User: The target is an anti-sigma factor antagonist from Planotetraspora, and the binder is a 74-residue minibinder. How does the starting design sit?

Target: MELLNVTVEPAHQQVTVRVRGEIDIATADHLQHILDAALQEAQVSRLEVDMSGVRFMDCSGLRALLHAKERLEKDGGTITLVNLTPQVDRVLSILGFDHSLSHNLLDSKA

Starting design: PSEEEYEKAVRSANYFLRELGLSKEERKAKIRKLVEAIREGELDARNVRGMGEDQPDEDNREIWREIKKILRSQ

The two are predicted to dock like this:
Amino acid sequence: MELLNVTVEPAHQQVTVRVRGEIDIATADHLQHILDAALQEAQVSRLEVDMSGVRFMDCSGLRALLHAKERLEKDGGTITLVNLTPQVDRVLSILGFDHSLSHNLLDSKA
Amino acid sequence: PSEEEYEKAVRSANYFLRELGLSKEERKAKIRKLVEAIREGELDARNVRGMGEDQPDEDNREIWREIKKILRSQ
């Protein structure tokens, strides 16, 4: 039984990646590898990650997503996370990340 | 969550935040917020796990000491 399922849907200068299952220490490296491969296949200016099927994510998962963000930013690209569960959204907010994984937009001093 | 579960979450969060380059004071502030959210039931401690939990870290001992004061004072 597969703990993580990832679907890659390339389009014109955009890739949509749909993730289902759990992103944790057992699966985060697999996700990172898939994202790296998708970004290598084409000139991607926009990566959209659909999180609607993600029922659990820990910091190892966030690290994998940040790796993809860093890779995209080197070429002027962007990442956007969509359809986050409230719990995942809460973790990002406390750590100071918005849905494009930009730091300092959600200042923890507030 | 038990004190052991909080300690694992704090260790993981500290490792993650240090890897991101946050200063010790920035890490303390964010970890405090994470712990408070876990304590209030807004967040599962497992959501902050997964990073460097088994690595020795003197820096983490200081942060955990401060967090324990918060956990035990309320």

Advisor: The structures and binding effects here are all model predictions, so experiments might show something different. F16, L17 and L20 in the binder's first helix, with K30 and L34 in its second, cover a hydrophobic patch that includes target L62, L66, I94, L95 and F97. A binder loop runs past target V91 and F56, hydrogen bonds to the backbone of M57 and C59, and rests its M51 on target C59 and R63. Binder E19 and E42 form salt bridges with target R63 and R90, respectively.

User: How does a variant with F16->L, L43->R and R49->D fare against the start?

Advisor: It is predicted to fare far worse, with no reliable bound structure. F16 lay across the hydrophobic patch, L43 touched target V91, and R49 made a backbone hydrogen bond to target C59. Burying a charge at 43 could be costly, but this step cannot separate the mutations.

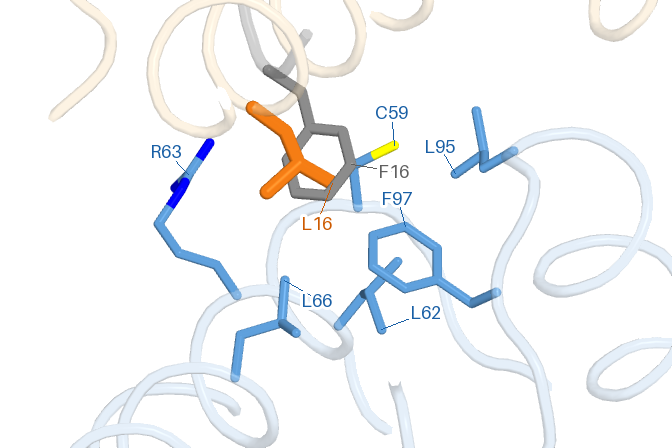
F16->L near target L62, R63 and L66, with old side chains gray, new ones orange and target residues blue. Dashes in these pictures mark polar contacts in a single prediction; the text goes by what most predictions agree on, which may be fewer bonds.

User: I'm tempted to drop E42->T with L43->K. Would I miss a better binder?

Advisor: No, predicted binding falls sharply, and again no dependable pose emerges. Threonine cannot keep the salt bridge to target R90, and lysine brings a positive charge to where leucine met target V91. Either could be responsible.

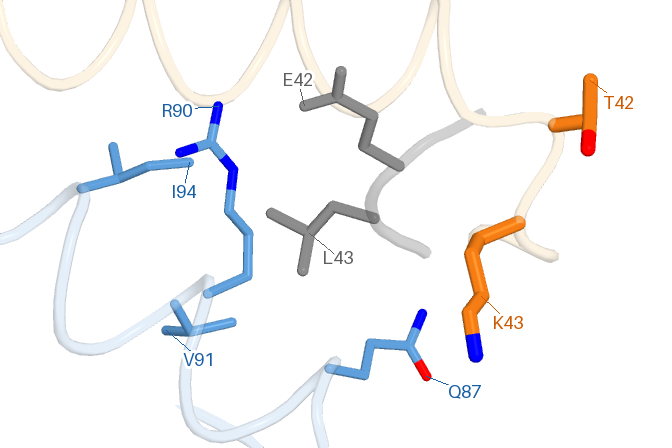
L43->K and E42->T, laid onto the earlier pose, near target R90 and V91.

User: Would L34->K with E42->D strengthen the grip?

Advisor: No, the modelled grip is much weaker, and the binder's placement becomes uncertain. L34 sat against target I94 and L95, probably poor surroundings for a charge. Aspartate keeps the charge at 42 but has less reach toward target R90.

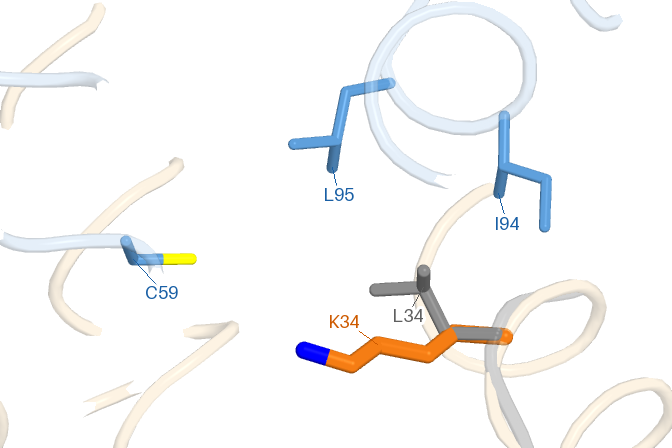
L34->K, laid onto the earlier pose, near target I94 and L95.

User: Would binding suffer with K30->N, L43->M and R49->K?

Advisor: Yes, it is predicted to suffer. K30 lay against target L95 and hydrogen bonded to its backbone, whereas the shorter asparagine only grazes it. Binder F16 and L34 lose L95 too. M43 keeps target V91 and adds I94, and K49 keeps the backbone bond, so the loss around L95 seems the likelier cause.

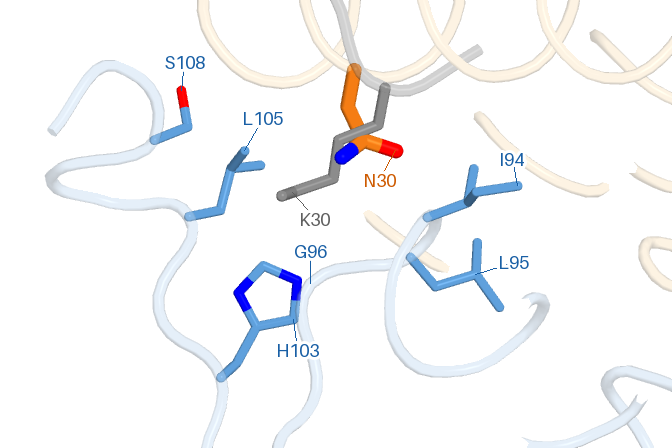
K30->N near target I94, L95 and L105.

User: How do F16->Y and E19->M compare with the current lead, still the start?

Advisor: They are predicted to do far worse. Of the contacts F16 made, tyrosine retains only target C59, perhaps because its hydroxyl fits the hydrophobic patch poorly. Methionine at 19 also gives up the salt bridge to target R63.

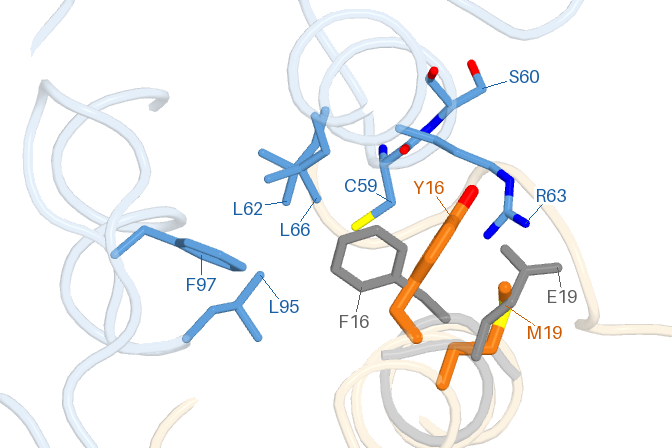
F16->Y and E19->M near target C59, L62 and R63.

User: Would skipping A37->S with N47->G cost me a better binder?

Advisor: No, computed binding declines. Position 37 hardly meets the target either way. N47 hydrogen bonded to the backbone of target M57 and leaned on V91. Glycine does neither and may also loosen the loop.

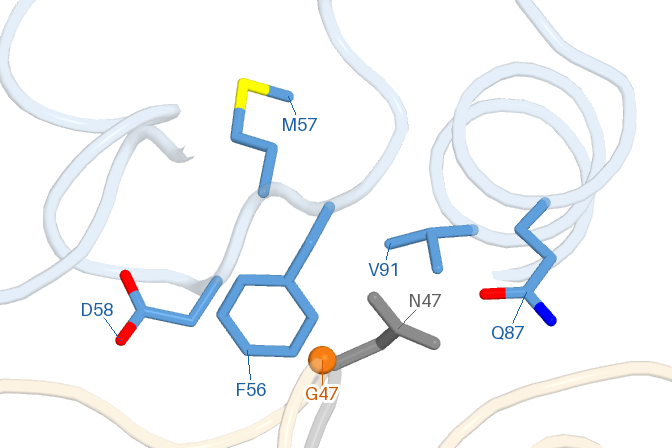
N47->G near target F56, M57 and V91.

User: Would E42->K, R49->V and G50->N tighten the hold?

Advisor: No, they are expected to weaken it. K42 still touches target R90, but a backbone hydrogen bond replaces the salt bridge. N50 gains contact with target D58, while V49 loses the backbone bond to target C59, possibly because the loop shifts.

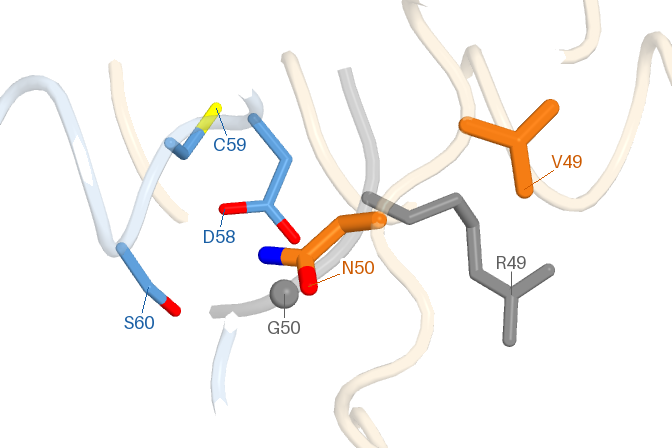
G50->N and R49->V near target D58, C59 and S60.

User: If K33->E and M51->L were made, would binding suffer?

Advisor: No, predicted binding improves, and this becomes the current lead. L51 keeps methionine's contacts with target C59 and R63 and adds S60, while position 33 still only brushes target I94. Binder A37 and L43 now meet I94, though F16 leaves target L95. Leucine may fit more snugly, but neither mutation appears alone.

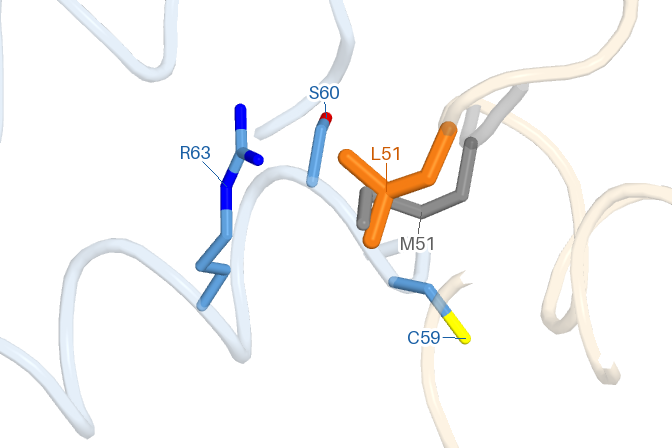
M51->L near target C59, S60 and R63.

User: How does R49->M with L51->K fare against that lead?

Advisor: About equally in the predictions, so the lead stays. M49 preserves the bond to target C59, which uses only backbone atoms. K51 leaves target C59, S60 and R63 for I25, which may offset the loss.

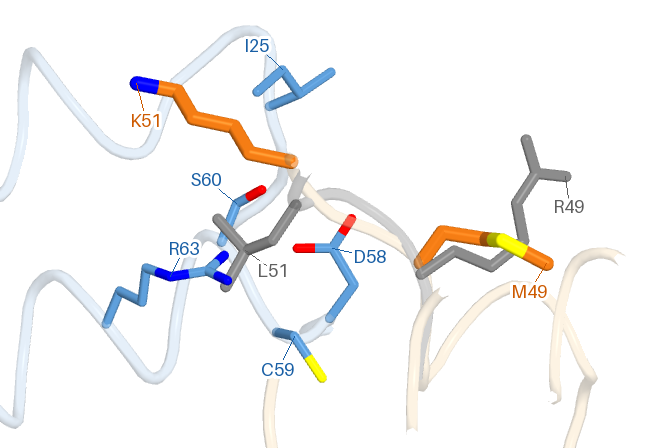
L51->K and R49->M near target I25, C59 and R63.

User: I'm inclined to drop E7->R, F16->L and A45->P. Would I miss an improvement?

Advisor: No, predicted binding is about the same. Positions 7 and 45 make no lasting target contact. In the lead, F16 touches target C59, L62, L66 and F97, while leucine keeps only L62. The aromatic ring therefore looks dispensable, which casts suspicion on the first step's loop mutations.

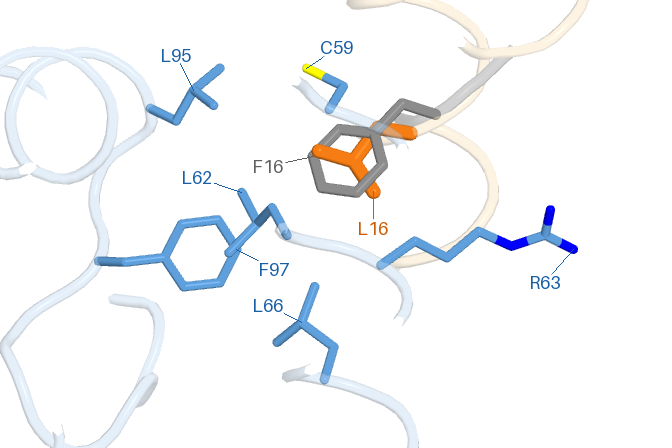
F16->L near target C59, L62, L66 and F97.

User: Would K30->R, E42->R and R46->E strengthen binding?

Advisor: No, it is predicted to be far weaker. R30 keeps the lead's hydrogen bond to the backbone of target I94, and E46 still lies on target F56. E42 only skims target R90 in this lead, and arginine bonds to it through backbone. Repulsion between the two arginines is possible, but the contacts don't account for so large a drop.

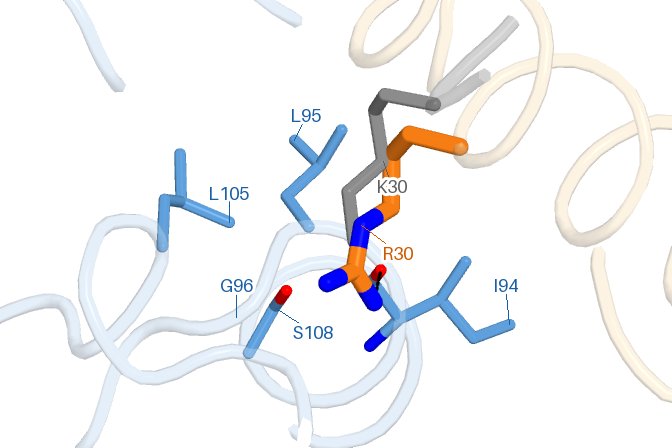
K30->R near target I94, L95 and L105.

User: Would F16->M, L34->M and L51->V hurt binding?

Advisor: Yes, according to the predictions. M16 holds target C59 and L62 but loses L66 and F97, M34 moves from target L95 to I94, and V51 keeps leucine's partners. The salt bridge from binder E19 to target R63 also disappears. All three remain hydrophobic, so shape probably matters too.

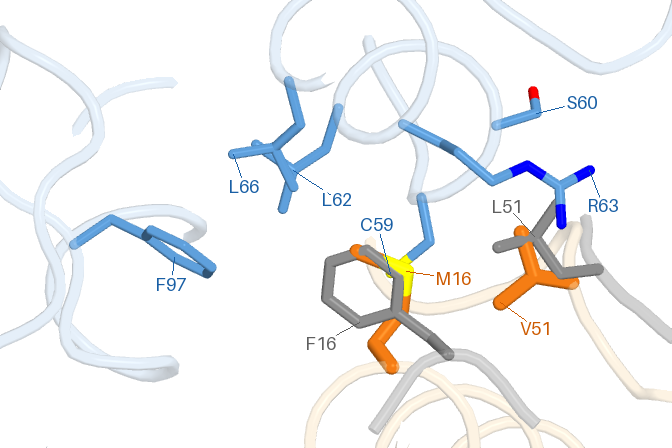
F16->M and L51->V near target C59, L62 and R63.

User: How does F16->Y with L17->M fare?

Advisor: Far worse than the lead, by prediction. Y16 leaves target L62, L66 and F97 and touches only C59 and R63, while position 17 makes only glancing contact before and after. Both tyrosine variants do badly, suggesting the hydroxyl is unwelcome, though each has a second mutation.

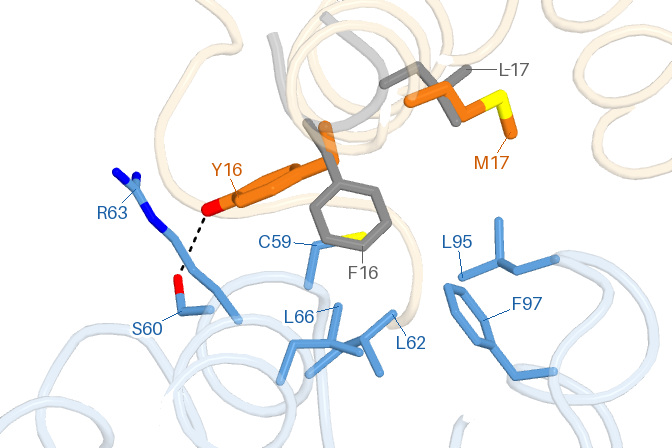
F16->Y and L17->M near target L62, R63 and L95.

User: Would leaving out E36->K, E40->N and Q55->E mean missing a better binder?

Advisor: No, expected binding is about the same. None of these positions holds a target contact before or after, which probably explains why the charge changes are tolerated.

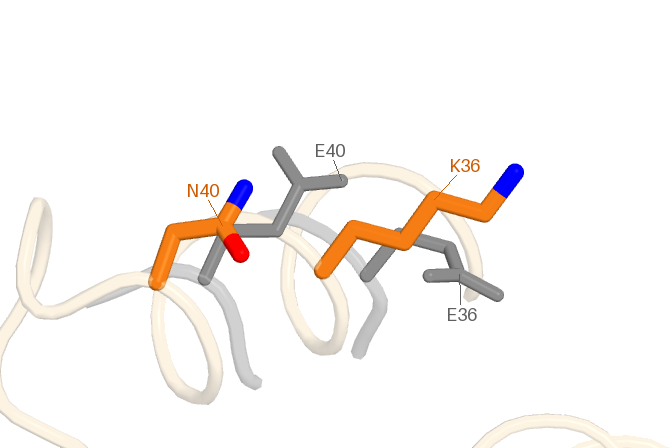
E36->K and E40->N, with no target residue close enough to draw.

User: Would F16->L, S23->P and D59->E strengthen the grip?

Advisor: Yes, the modelled grip strengthens, making this the current lead. L16 touches target L62 and R63, fewer partners than phenylalanine had, but binder L20, L22 and E26 gain target L66, H103 and L105, respectively. Binder P23 and E59 stay off the target. Since F16->L gave no gain in its earlier combinations, they may help indirectly, perhaps with proline stiffening the turn between helices.

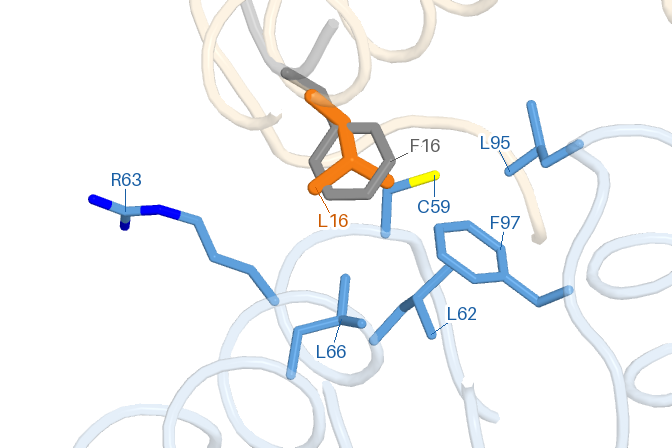
F16->L near target L62, R63 and L66.

User: Would binding suffer with E19->K, V48->L and L51->I?

Advisor: Yes, predicted binding drops. K19 loses the salt bridge to target R63, as a positive side chain would. L48 reaches target L95, but I51 loses target S60, and binder L16 shifts from target L62 and R63 to L95. The broken salt bridge is a plausible contributor.

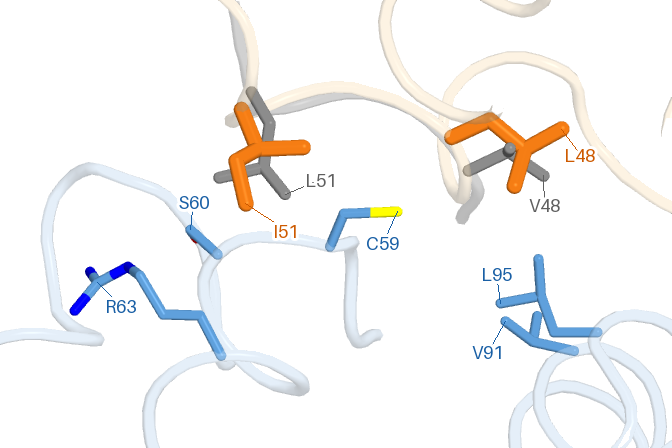
L51->I and V48->L near target C59, R63 and L95.

User: How do E53->S, I70->E and R72->E compare with the lead?

Advisor: They are predicted to bind better and are carried forward. None touches the target steadily, before or after, and the one new contact is binder Y15 against target R63. The contacts leave the gain largely unexplained.

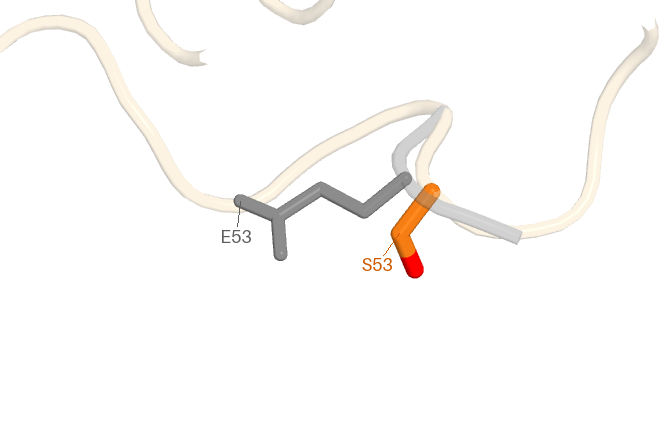
E53->S, with no target residue close enough to draw.

User: I'm tempted to drop E33->H with L51->R. Would I lose a better binder?

Advisor: No, computed binding falls steeply. Position 33 still just grazes target I94, but R51 replaces leucine's contacts with a positive charge close to target R63. Repulsion is a likely factor. The tolerated lysine at 51 settled on target I25 instead, perhaps escaping it.

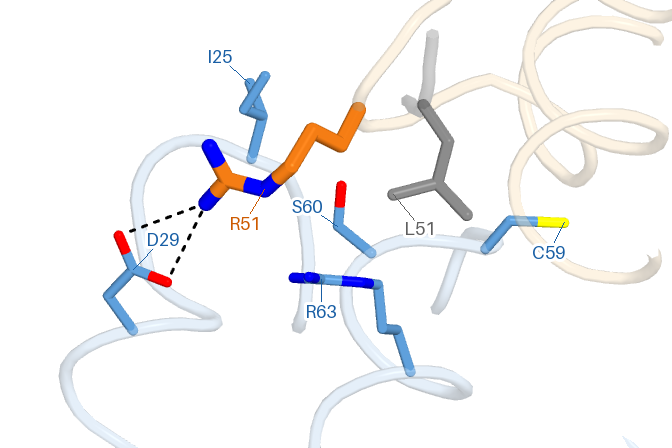
L51->R near target C59, S60 and R63.

User: Which design comes out best overall?

Advisor: The one combining F16->L, S23->P, K33->E, M51->L, E53->S, D59->E, I70->E and R72->E. It is predicted to bind far better than the start, with a confidently modelled interface.

Final design: PSEEEYEKAVRSANYLLRELGLPKEERKAKIRELVEAIREGELDARNVRGLGSDQPDEENREIWREIKKELESQ

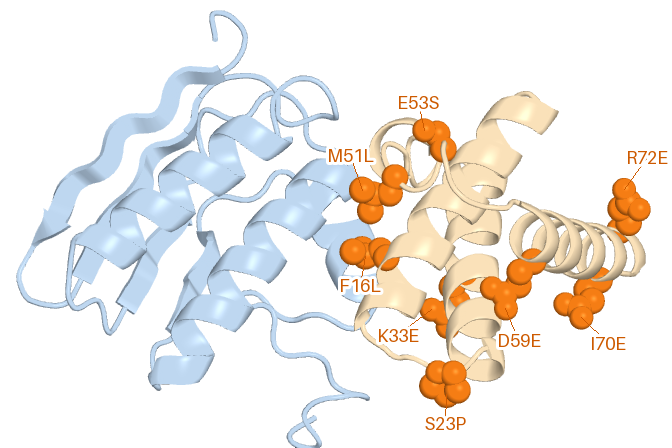
The final complex, with the target pale blue, the binder pale orange and side chains that differ from the start as orange spheres.

User: So what does this target want from a binder?

Advisor: The predictions favor hydrophobic cover with acidic partners for the target's arginines. Binder 16 takes leucine or phenylalanine against target L62 and L66. Leucines at binder 17, 20, 22 and 34 cover target L95, F97, H103 and I94, with K30 lying along target L95. Leucine at 43 meets target V91, and leucine at 51 meets target C59, S60 and R63. Glutamates at binder 19 and 42 pair with target R63 and R90. The loop's hydrogen bonds, from N47 to target M57 and from the backbone of 49 to target C59, look worth keeping, and lysine or methionine can maintain the latter.

The predictions disfavor tyrosine at binder 16, positive charges at 19, 34, 42 and 43, asparagine at 30, glycine at 47 and arginine at 51. Each of those comes from combined mutations, so the individual blame is inferred.